# Designing a minibinder against a VOC family protein

The target was a VOC family protein from Thermoactinomycetaceae.

Target sequence: MLHHVGIEVRNLQRSIQFYRKWFGFLVERTEILGGERLAFLKLNDFRIELVEDYPRSSGFSIVHLAFQVKDLKKTIEEMKKQGLKITEPVAHLENGWRNAFIQGPDQEEIELIEFPDQ

Starting minibinder sequence: SDEDLEKYSDEEAIEILMKRLSEKLEAFKEAQKKGKDTEALRIELIMSLVKTLVRAAESFAKGKVSEKQLKKLQALLKEILKALNQ

Modelled complex:
Amino acid sequence: MLHHVGIEVRNLQRSIQFYRKWFGFLVERTEILGGERLAFLKLNDFRIELVEDYPRSSGFSIVHLAFQVKDLKKTIEEMKKQGLKITEPVAHLENGWRNAFIQGPDQEEIELIEFPDQ
Amino acid sequence: SDEDLEKYSDEEAIEILMKRLSEKLEAFKEAQKKGKDTEALRIELIMSLVKTLVRAAESFAKGKVSEKQLKKLQALLKEILKALNQ
């Protein structure tokens, strides 16, 4: 299930105001995860994650899809067996989430995310 | 993609991206109408939308997108989210 689209931006506050002003996105929350400043913005059921990447810029924003999975370790184990490249291993985030990144068939970065049980 | 848009101005590239986005929206709607599995088309539509939004954001920071273009994209975004929500 698609959870969000991640977008690396050079200036978080500037990007938040652009998406709010021109497209009506609302800030769902802001976080600092793994030392990165980020904001989740939502319009209806469509969620974007703006991640500030100020140390370096290629001139283009990097975009990734994030999918929710029920069992992250099992999913990653199966993907390894199928020969998929795991670009970032399973990690436990400060907010209780667990995530990993894989490389898609066009070398795109894809996030897999697991939420804690309620 | 970036490779076929390098020869265009920022304003021209955004128009091309919006046209491609509109085409993907119509393909998604047609598949929905026919009761087909639309998951791949949904992802393609979302990726096309985000690419267009990102290019618009970058071009806006440079003063290279018009308010008229942004309003067109806003209207297209509303249509897309309506279609994705059925």

All structures and binding changes described here were computed, not measured, and reflect how a structure prediction model judged each variant's interface.

## Helices 3 and 4 of the binder

The first variant carried E39T, in helix 3 of the binder, and was a poorer predicted binder than the starting design. Neither Glu39 nor the threonine that replaced it kept a steady contact with the target, so the contacts did not explain the drop. Threonine branches close to the backbone and generally suits a helix less well than glutamate, which may have mattered. The starting design remained the incumbent, the best design so far and the basis for the next variant.

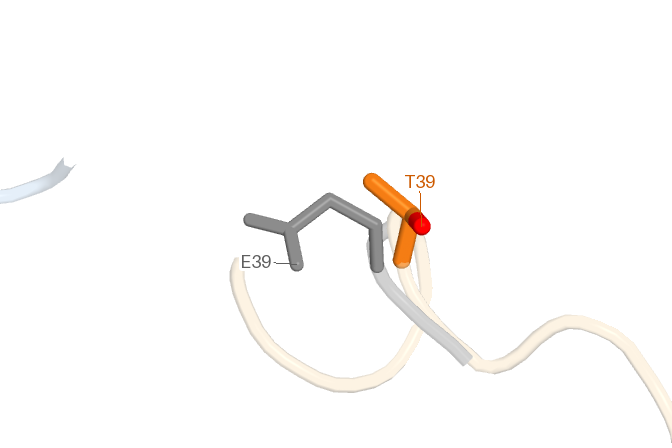
E39T, with no target residue near enough to be drawn; in the close-ups the old side chain is gray, the new one orange and target residues blue. Only one of the repeated predictions is pictured each time, with dashes for its possible hydrogen bonds; a bond that most other predictions lack is treated as absent in the text.

With E58K+E67I+L81F, predicted affinity fell sharply. In the incumbent, the binder's Glu58 in helix 3 had hydrogen-bonded to the target's Ser61, including its backbone. In helix 4, Glu67 had rested against the target's Trp22, and Leu81 against the target's Leu43 and Phe46. The model could not place the variant on the target with confidence, leaving no new contacts to interpret. The charge reversal at 58 or the larger ring at 81 could have been disruptive, but the mutations were not tested separately.

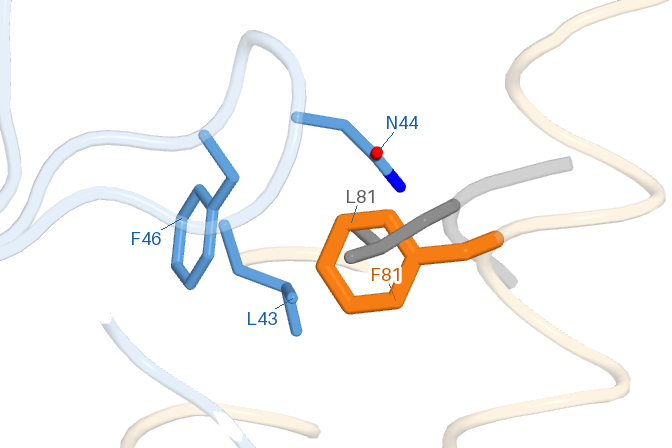
L81F, shown with the target's Leu43, Asn44 and Phe46.

L49F+E67K made binding far less likely, by the model. Leu49, in the binder's helix 3, had lain against the target's Phe46, while Glu67 had touched the target's Trp22. Again no reliable arrangement of the complex emerged. Phenylalanine may have crowded Phe46, or reversing the charge at 67 may have been unfavorable.

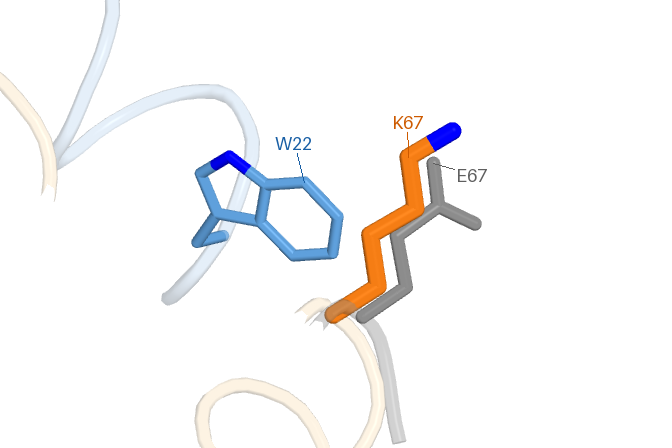
E67K, shown with the target's Trp22.

The combination A57M+L73F+L77A was expected to reduce affinity greatly. The binder's Ala57 in helix 3 had contacted the target's Phe18. In helix 4, Leu73 and Leu77 had both met the target's Phe23, with Leu77 also reaching the target's Leu43. The variant's position on the target was too uncertain to read. Enlarging two side chains while shortening another plausibly spoiled the fit to this hydrophobic surface, though no single mutation could be blamed.

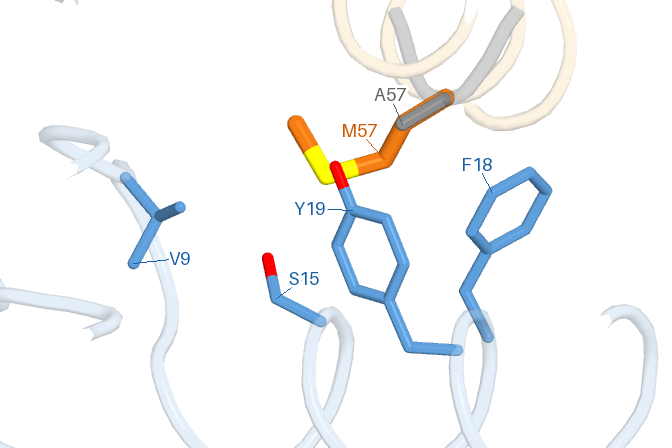
A57M, shown with the target's Val9, Ser15, Phe18 and Tyr19.

## The middle of helix 3

V50Y made the modelled interaction much weaker. The binder's Val50 had nestled against Val5, Ile7 and Val63, all on strands of the target, and with tyrosine there the model found no dependable binding position. This was a single mutation, so the loss belonged to position 50. The likely reason was that a large, rigid ring could not fit where the helix ran so close to the strands.

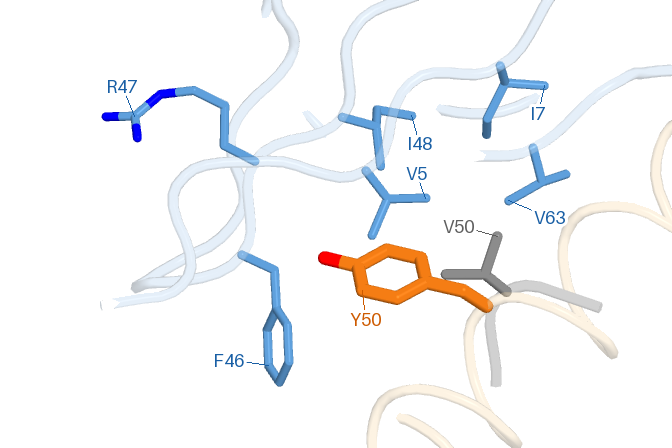
V50Y, shown with the target's Val5, Ile7, Phe46, Arg47, Ile48 and Val63.

Next came V50L+E67D+L73Q, a far poorer predicted binder. The original binder residues had touched the target's strands (Val50), its Trp22 (Glu67) and its Phe23 (Leu73), and no trustworthy complex was predicted once they were replaced. Leucine added bulk at 50, in line with the crowding suspected for tyrosine. However, the variant also shortened the side chain at 67 and put a polar amide where a leucine had met an aromatic ring, so the cause stayed open.

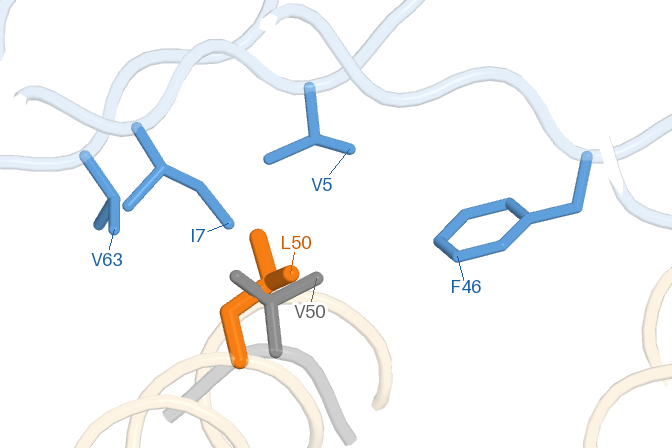
V50L, shown with the target's Val5, Ile7, Phe46 and Val63.

Predicted affinity fell with V54K. The binder's Val54 had touched the target's Ile7. Lysine kept that contact, extended to the target's Ser61 and Val63, and hydrogen-bonded to Ser61. Elsewhere, the binder's Ala57 picked up the target's Tyr19, and its Ala61 reached the target's Arg14. The added contacts did not account for the decline. One possibility was that a long, charged side chain was costly to accommodate beside hydrophobic strand residues.

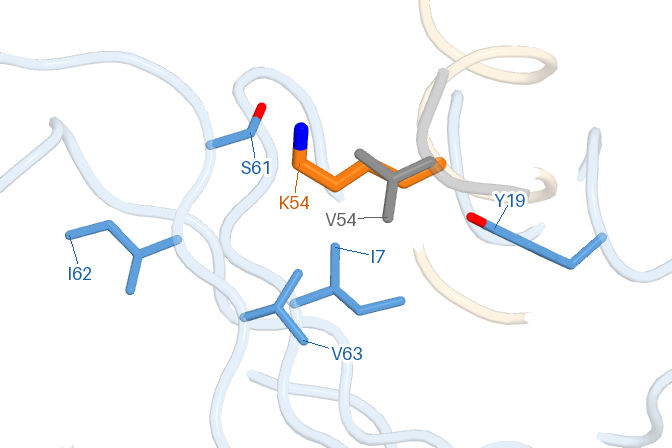
V54K, shown with the target's Ile7, Tyr19, Ser61, Ile62 and Val63.

L53E+E58D was expected to reduce affinity by a wide margin. The binder's Leu53 had sat against the target's Tyr19 and Phe23, and glutamate stayed in the same place, putting a negative charge among aromatic rings. Asp58, one carbon shorter than the original glutamate, only grazed the target's Ser61 and lost the hydrogen bonds to it. The binder's Gln74 also lost its packing against Phe23. Burying a charge and giving up hydrogen bonds were both plausible costs, and the starting design was still the incumbent.

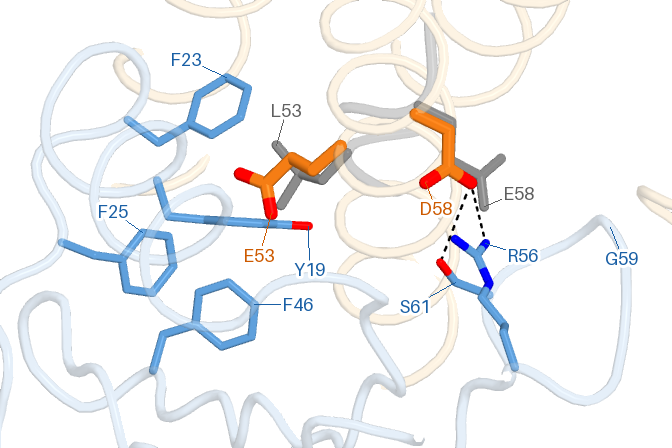
L53E+E58D, shown with target residues including Tyr19, Phe23, Arg56 and Ser61.

## Along the target's helix and the neighboring strands

A61D made the modelled interaction stronger. Ala61, in the binder's helix 3, had made no lasting contact with the target. Aspartate lay against the target's helical Arg14 and formed a salt bridge with it. Since nothing else was mutated, the gain belonged to this substitution, most likely because it gave a positive target side chain a negative partner. This variant became the incumbent.

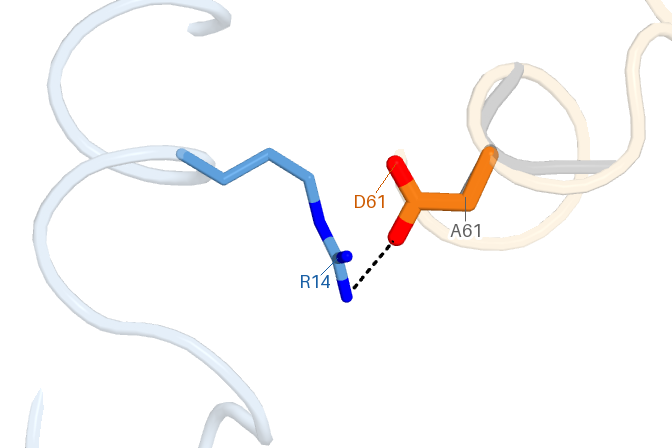
A61D, shown with the target's Arg14.

Adding L70P lowered predicted affinity steeply. Leu70, in the binder's helix 4, had contacted both Phe18 and Trp22 of the target, whereas proline kept only Trp22. The binder's Asp61 left Arg14 for a salt bridge with the target's Lys21 and a hydrogen bond to Trp22. The binder's Glu67 lost Trp22, while its Met47 gained contact with the target's Val63. Proline lacks the backbone hydrogen that a helix needs for its own hydrogen bonding, so a distorted helix 4 could have caused this wider rearrangement.

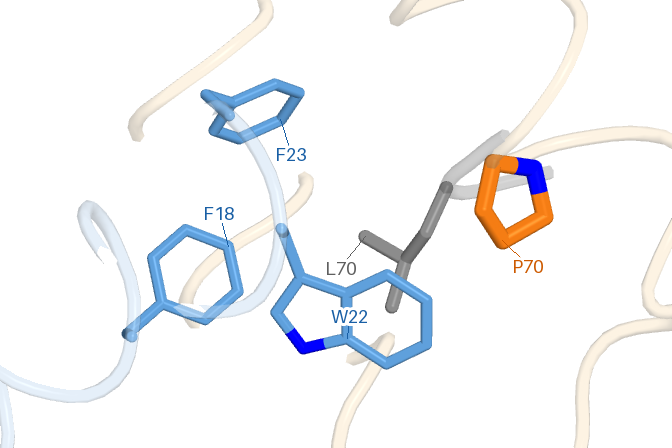
L70P, shown with the target's Phe18, Trp22 and Phe23.

The variant V50G+V54G+A56I, all in helix 3, was a better predicted binder. Gly50 only brushed the target's Val5, Ile7 and Val63, which valine had contacted fully. Gly54 gave up the target's Ile7 but made a backbone hydrogen bond to the target's Ser61. Ala56 had scarcely reached the target's Phe18, whereas Ile56 settled against both Phe18 and Phe23.

Other binder residues gained contacts too: Glu6 with the target's Phe60, Lys51 with its Val63, and Leu53 through a backbone hydrogen bond to its Tyr19. Glycine usually destabilizes a helix, but here removing side chains may have let helix 3 lie closer to the target while isoleucine filled space by the aromatic rings. The credit could not be divided, and all three mutations joined A61D in the incumbent.

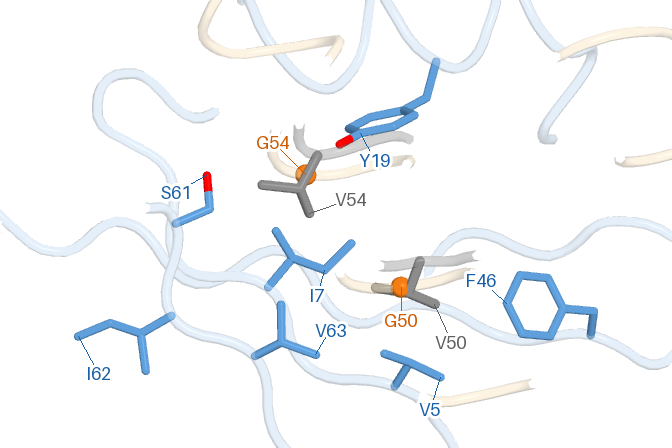
V50G+V54G, shown with target residues including Val5, Ile7, Ser61 and Val63.

E6D+A57L+L70A left predicted affinity essentially unchanged. In the binder's helix 1, Asp6 touched the target's Phe60 as glutamate had. Leu57 kept alanine's contacts with the target's Phe18 and Tyr19 and added its Val9 and Ser15. Ala70 retained only the target's Trp22, giving up Phe18 and Phe23. The binder's own Phe60 moved from Trp22 to the target's Arg14, Asp61 no longer lay snugly against Arg14, and Gly54 lost its hydrogen bond.

Gains and losses may have cancelled, and the incumbent was kept. The tolerance of alanine at 70, at least in this combination, suggested that proline's effect had involved more than lost side-chain contact.

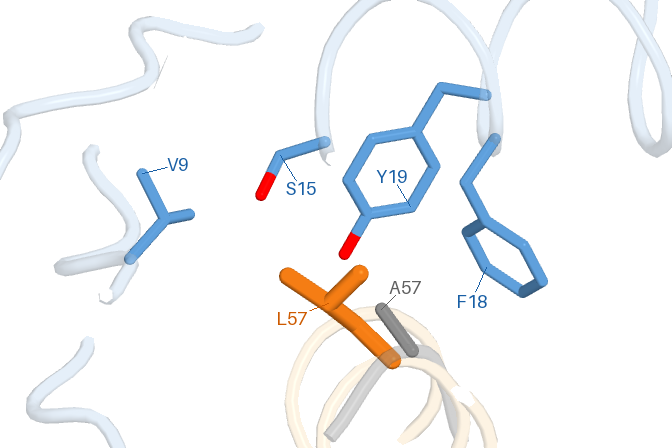
A57L, shown with the target's Val9, Ser15, Phe18 and Tyr19.

G54V+D61A, which restored two starting residues, was much less likely to bind, by the model. The binder's Val54 contacted the target's Ile7 and Ser61 but lacked glycine's backbone hydrogen bond, and Ala61 lost the salt bridge to the target's Arg14. The binder's Lys51 and Leu53 parted from the target's Val63 and Phe46, respectively, and its Glu58 lost a salt bridge to the target's Arg10. The result agreed with the earlier benefit of Asp61. Valine may also have pushed the helix outward, though its share was not isolated.

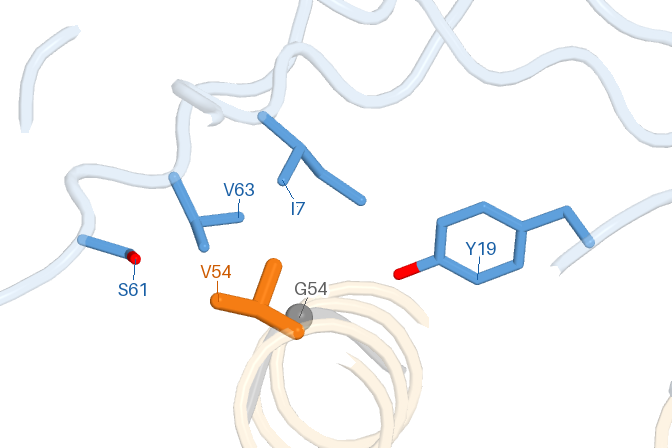
G54V, shown with the target's Ile7, Tyr19, Ser61 and Val63.

## Helix 1 and the early part of helix 3

D2Y made no appreciable difference to the modelled interaction. Asp2, in the binder's helix 1, had only glanced off the target's Phe60, and tyrosine made no stable contact with the target. The position seemed too peripheral to matter much, and the mutation was not kept.

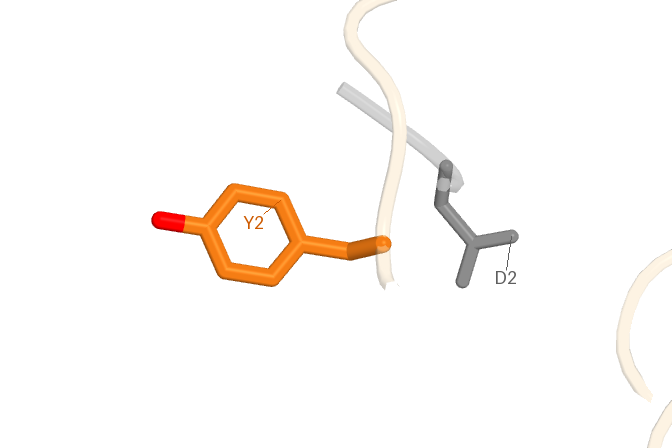
D2Y, with no target residue near enough to be drawn.

With I46M+R55K+L73E, the modelled interaction became far weaker. The binder's Ile46 had touched the target's Leu2, and methionine extended this to the target's Val5 and Phe46. Lys55 met the target's Phe60 as arginine had. Glu73, however, lost leucine's contact with the target's Phe23. The binder's Ile56 also came away from Phe18 and Phe23, and its Leu53 from Phe46.

New contacts from the binder's Met47, Lys71 and Leu81 to the target's His64, Trp22 and Phe25, respectively, did not compensate. A charge at 73 may have disturbed the aromatic patch, or methionine may have shifted helix 3. The incumbent stayed.

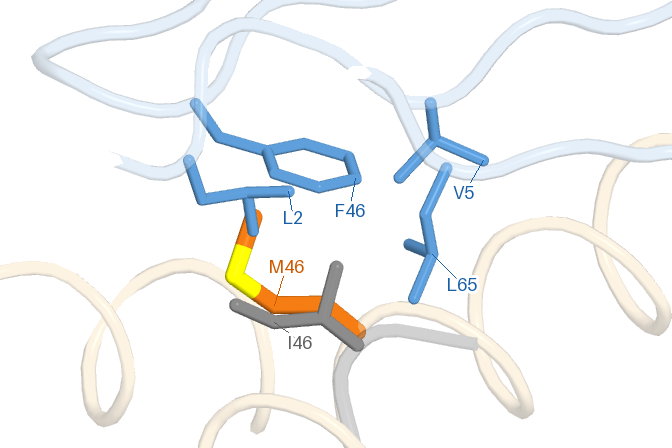
I46M, shown with the target's Leu2, Val5, Phe46 and Leu65.

Predicted affinity rose with I43N+I46A. The binder's Asn43 stayed against the target's Phe67, as isoleucine had. Ala46 traded firm contact with the target's Leu2 for light touches on Leu2, Val5, Phe46 and Leu65, and the binder's Leu53 switched from the target's Phe46 to its Phe25. These contacts offered no clear explanation, although less bulk may again have helped helix 3 settle against the strands. Both mutations were kept, and neither could be credited alone.

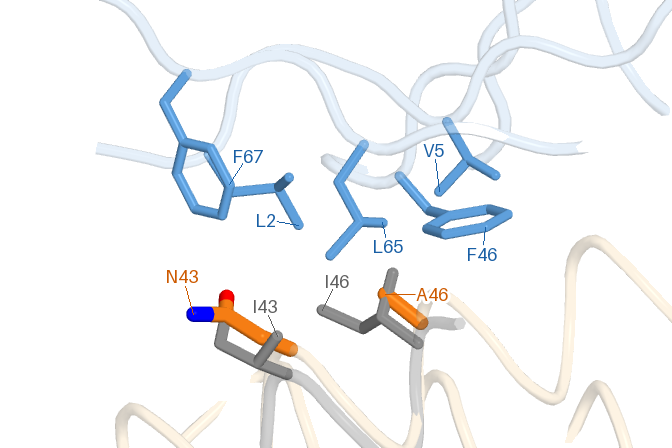
I43N+I46A, shown with the target's Leu2, Val5, Phe46, Leu65 and Phe67.

## The complete interface

The best design overall carried I43N+I46A+V50G+V54G+A56I+A61D. It was a far better predicted binder than the starting design, and its interface was modelled with confidence.

Final sequence: SDEDLEKYSDEEAIEILMKRLSEKLEAFKEAQKKGKDTEALRNELAMSLGKTLGRIAESFDKGKVSEKQLKKLQALLKEILKALNQ

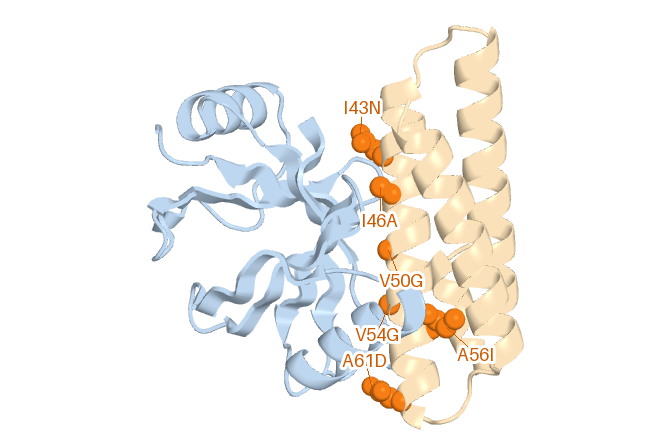
The whole final complex, with the target pale blue, the binder pale orange and side chains that differ from the start as orange spheres.

The predictions favored hydrophobic cover for the target's aromatic patch of Phe18, Tyr19, Trp22 and Phe23, supplied by binder residues Leu53, Ile56, Ala57, Phe60, Leu70, Leu73 and Leu77. The binder's Gln74 added a hydrogen bond to the backbone of Trp22. Its Met47, Leu49 and Leu81 covered the target's strand residues Leu43, Phe46, Val63 and Leu65, while its Leu5, Glu6 and Arg55 met the target's loop residue Phe60.

Where helix 3 faced the strands, the model preferred small residues: alanine at 46 and glycine at 50 and 54, each introduced alongside other mutations. It also favored acidic partners for the target's arginines. The binder's Asp61, the only improvement shown by a single mutation, paired with Arg14, and its Glu58 paired with Arg56 while hydrogen-bonding to the target's Ser61.

The predictions argued most directly against tyrosine at binder position 50, lysine at 54, proline at 70 and, for unclear reasons, threonine at 39. With less certainty, because the mutations came in groups, they also disfavored charged or polar residues at 53 and 73 and the replacement of Glu58.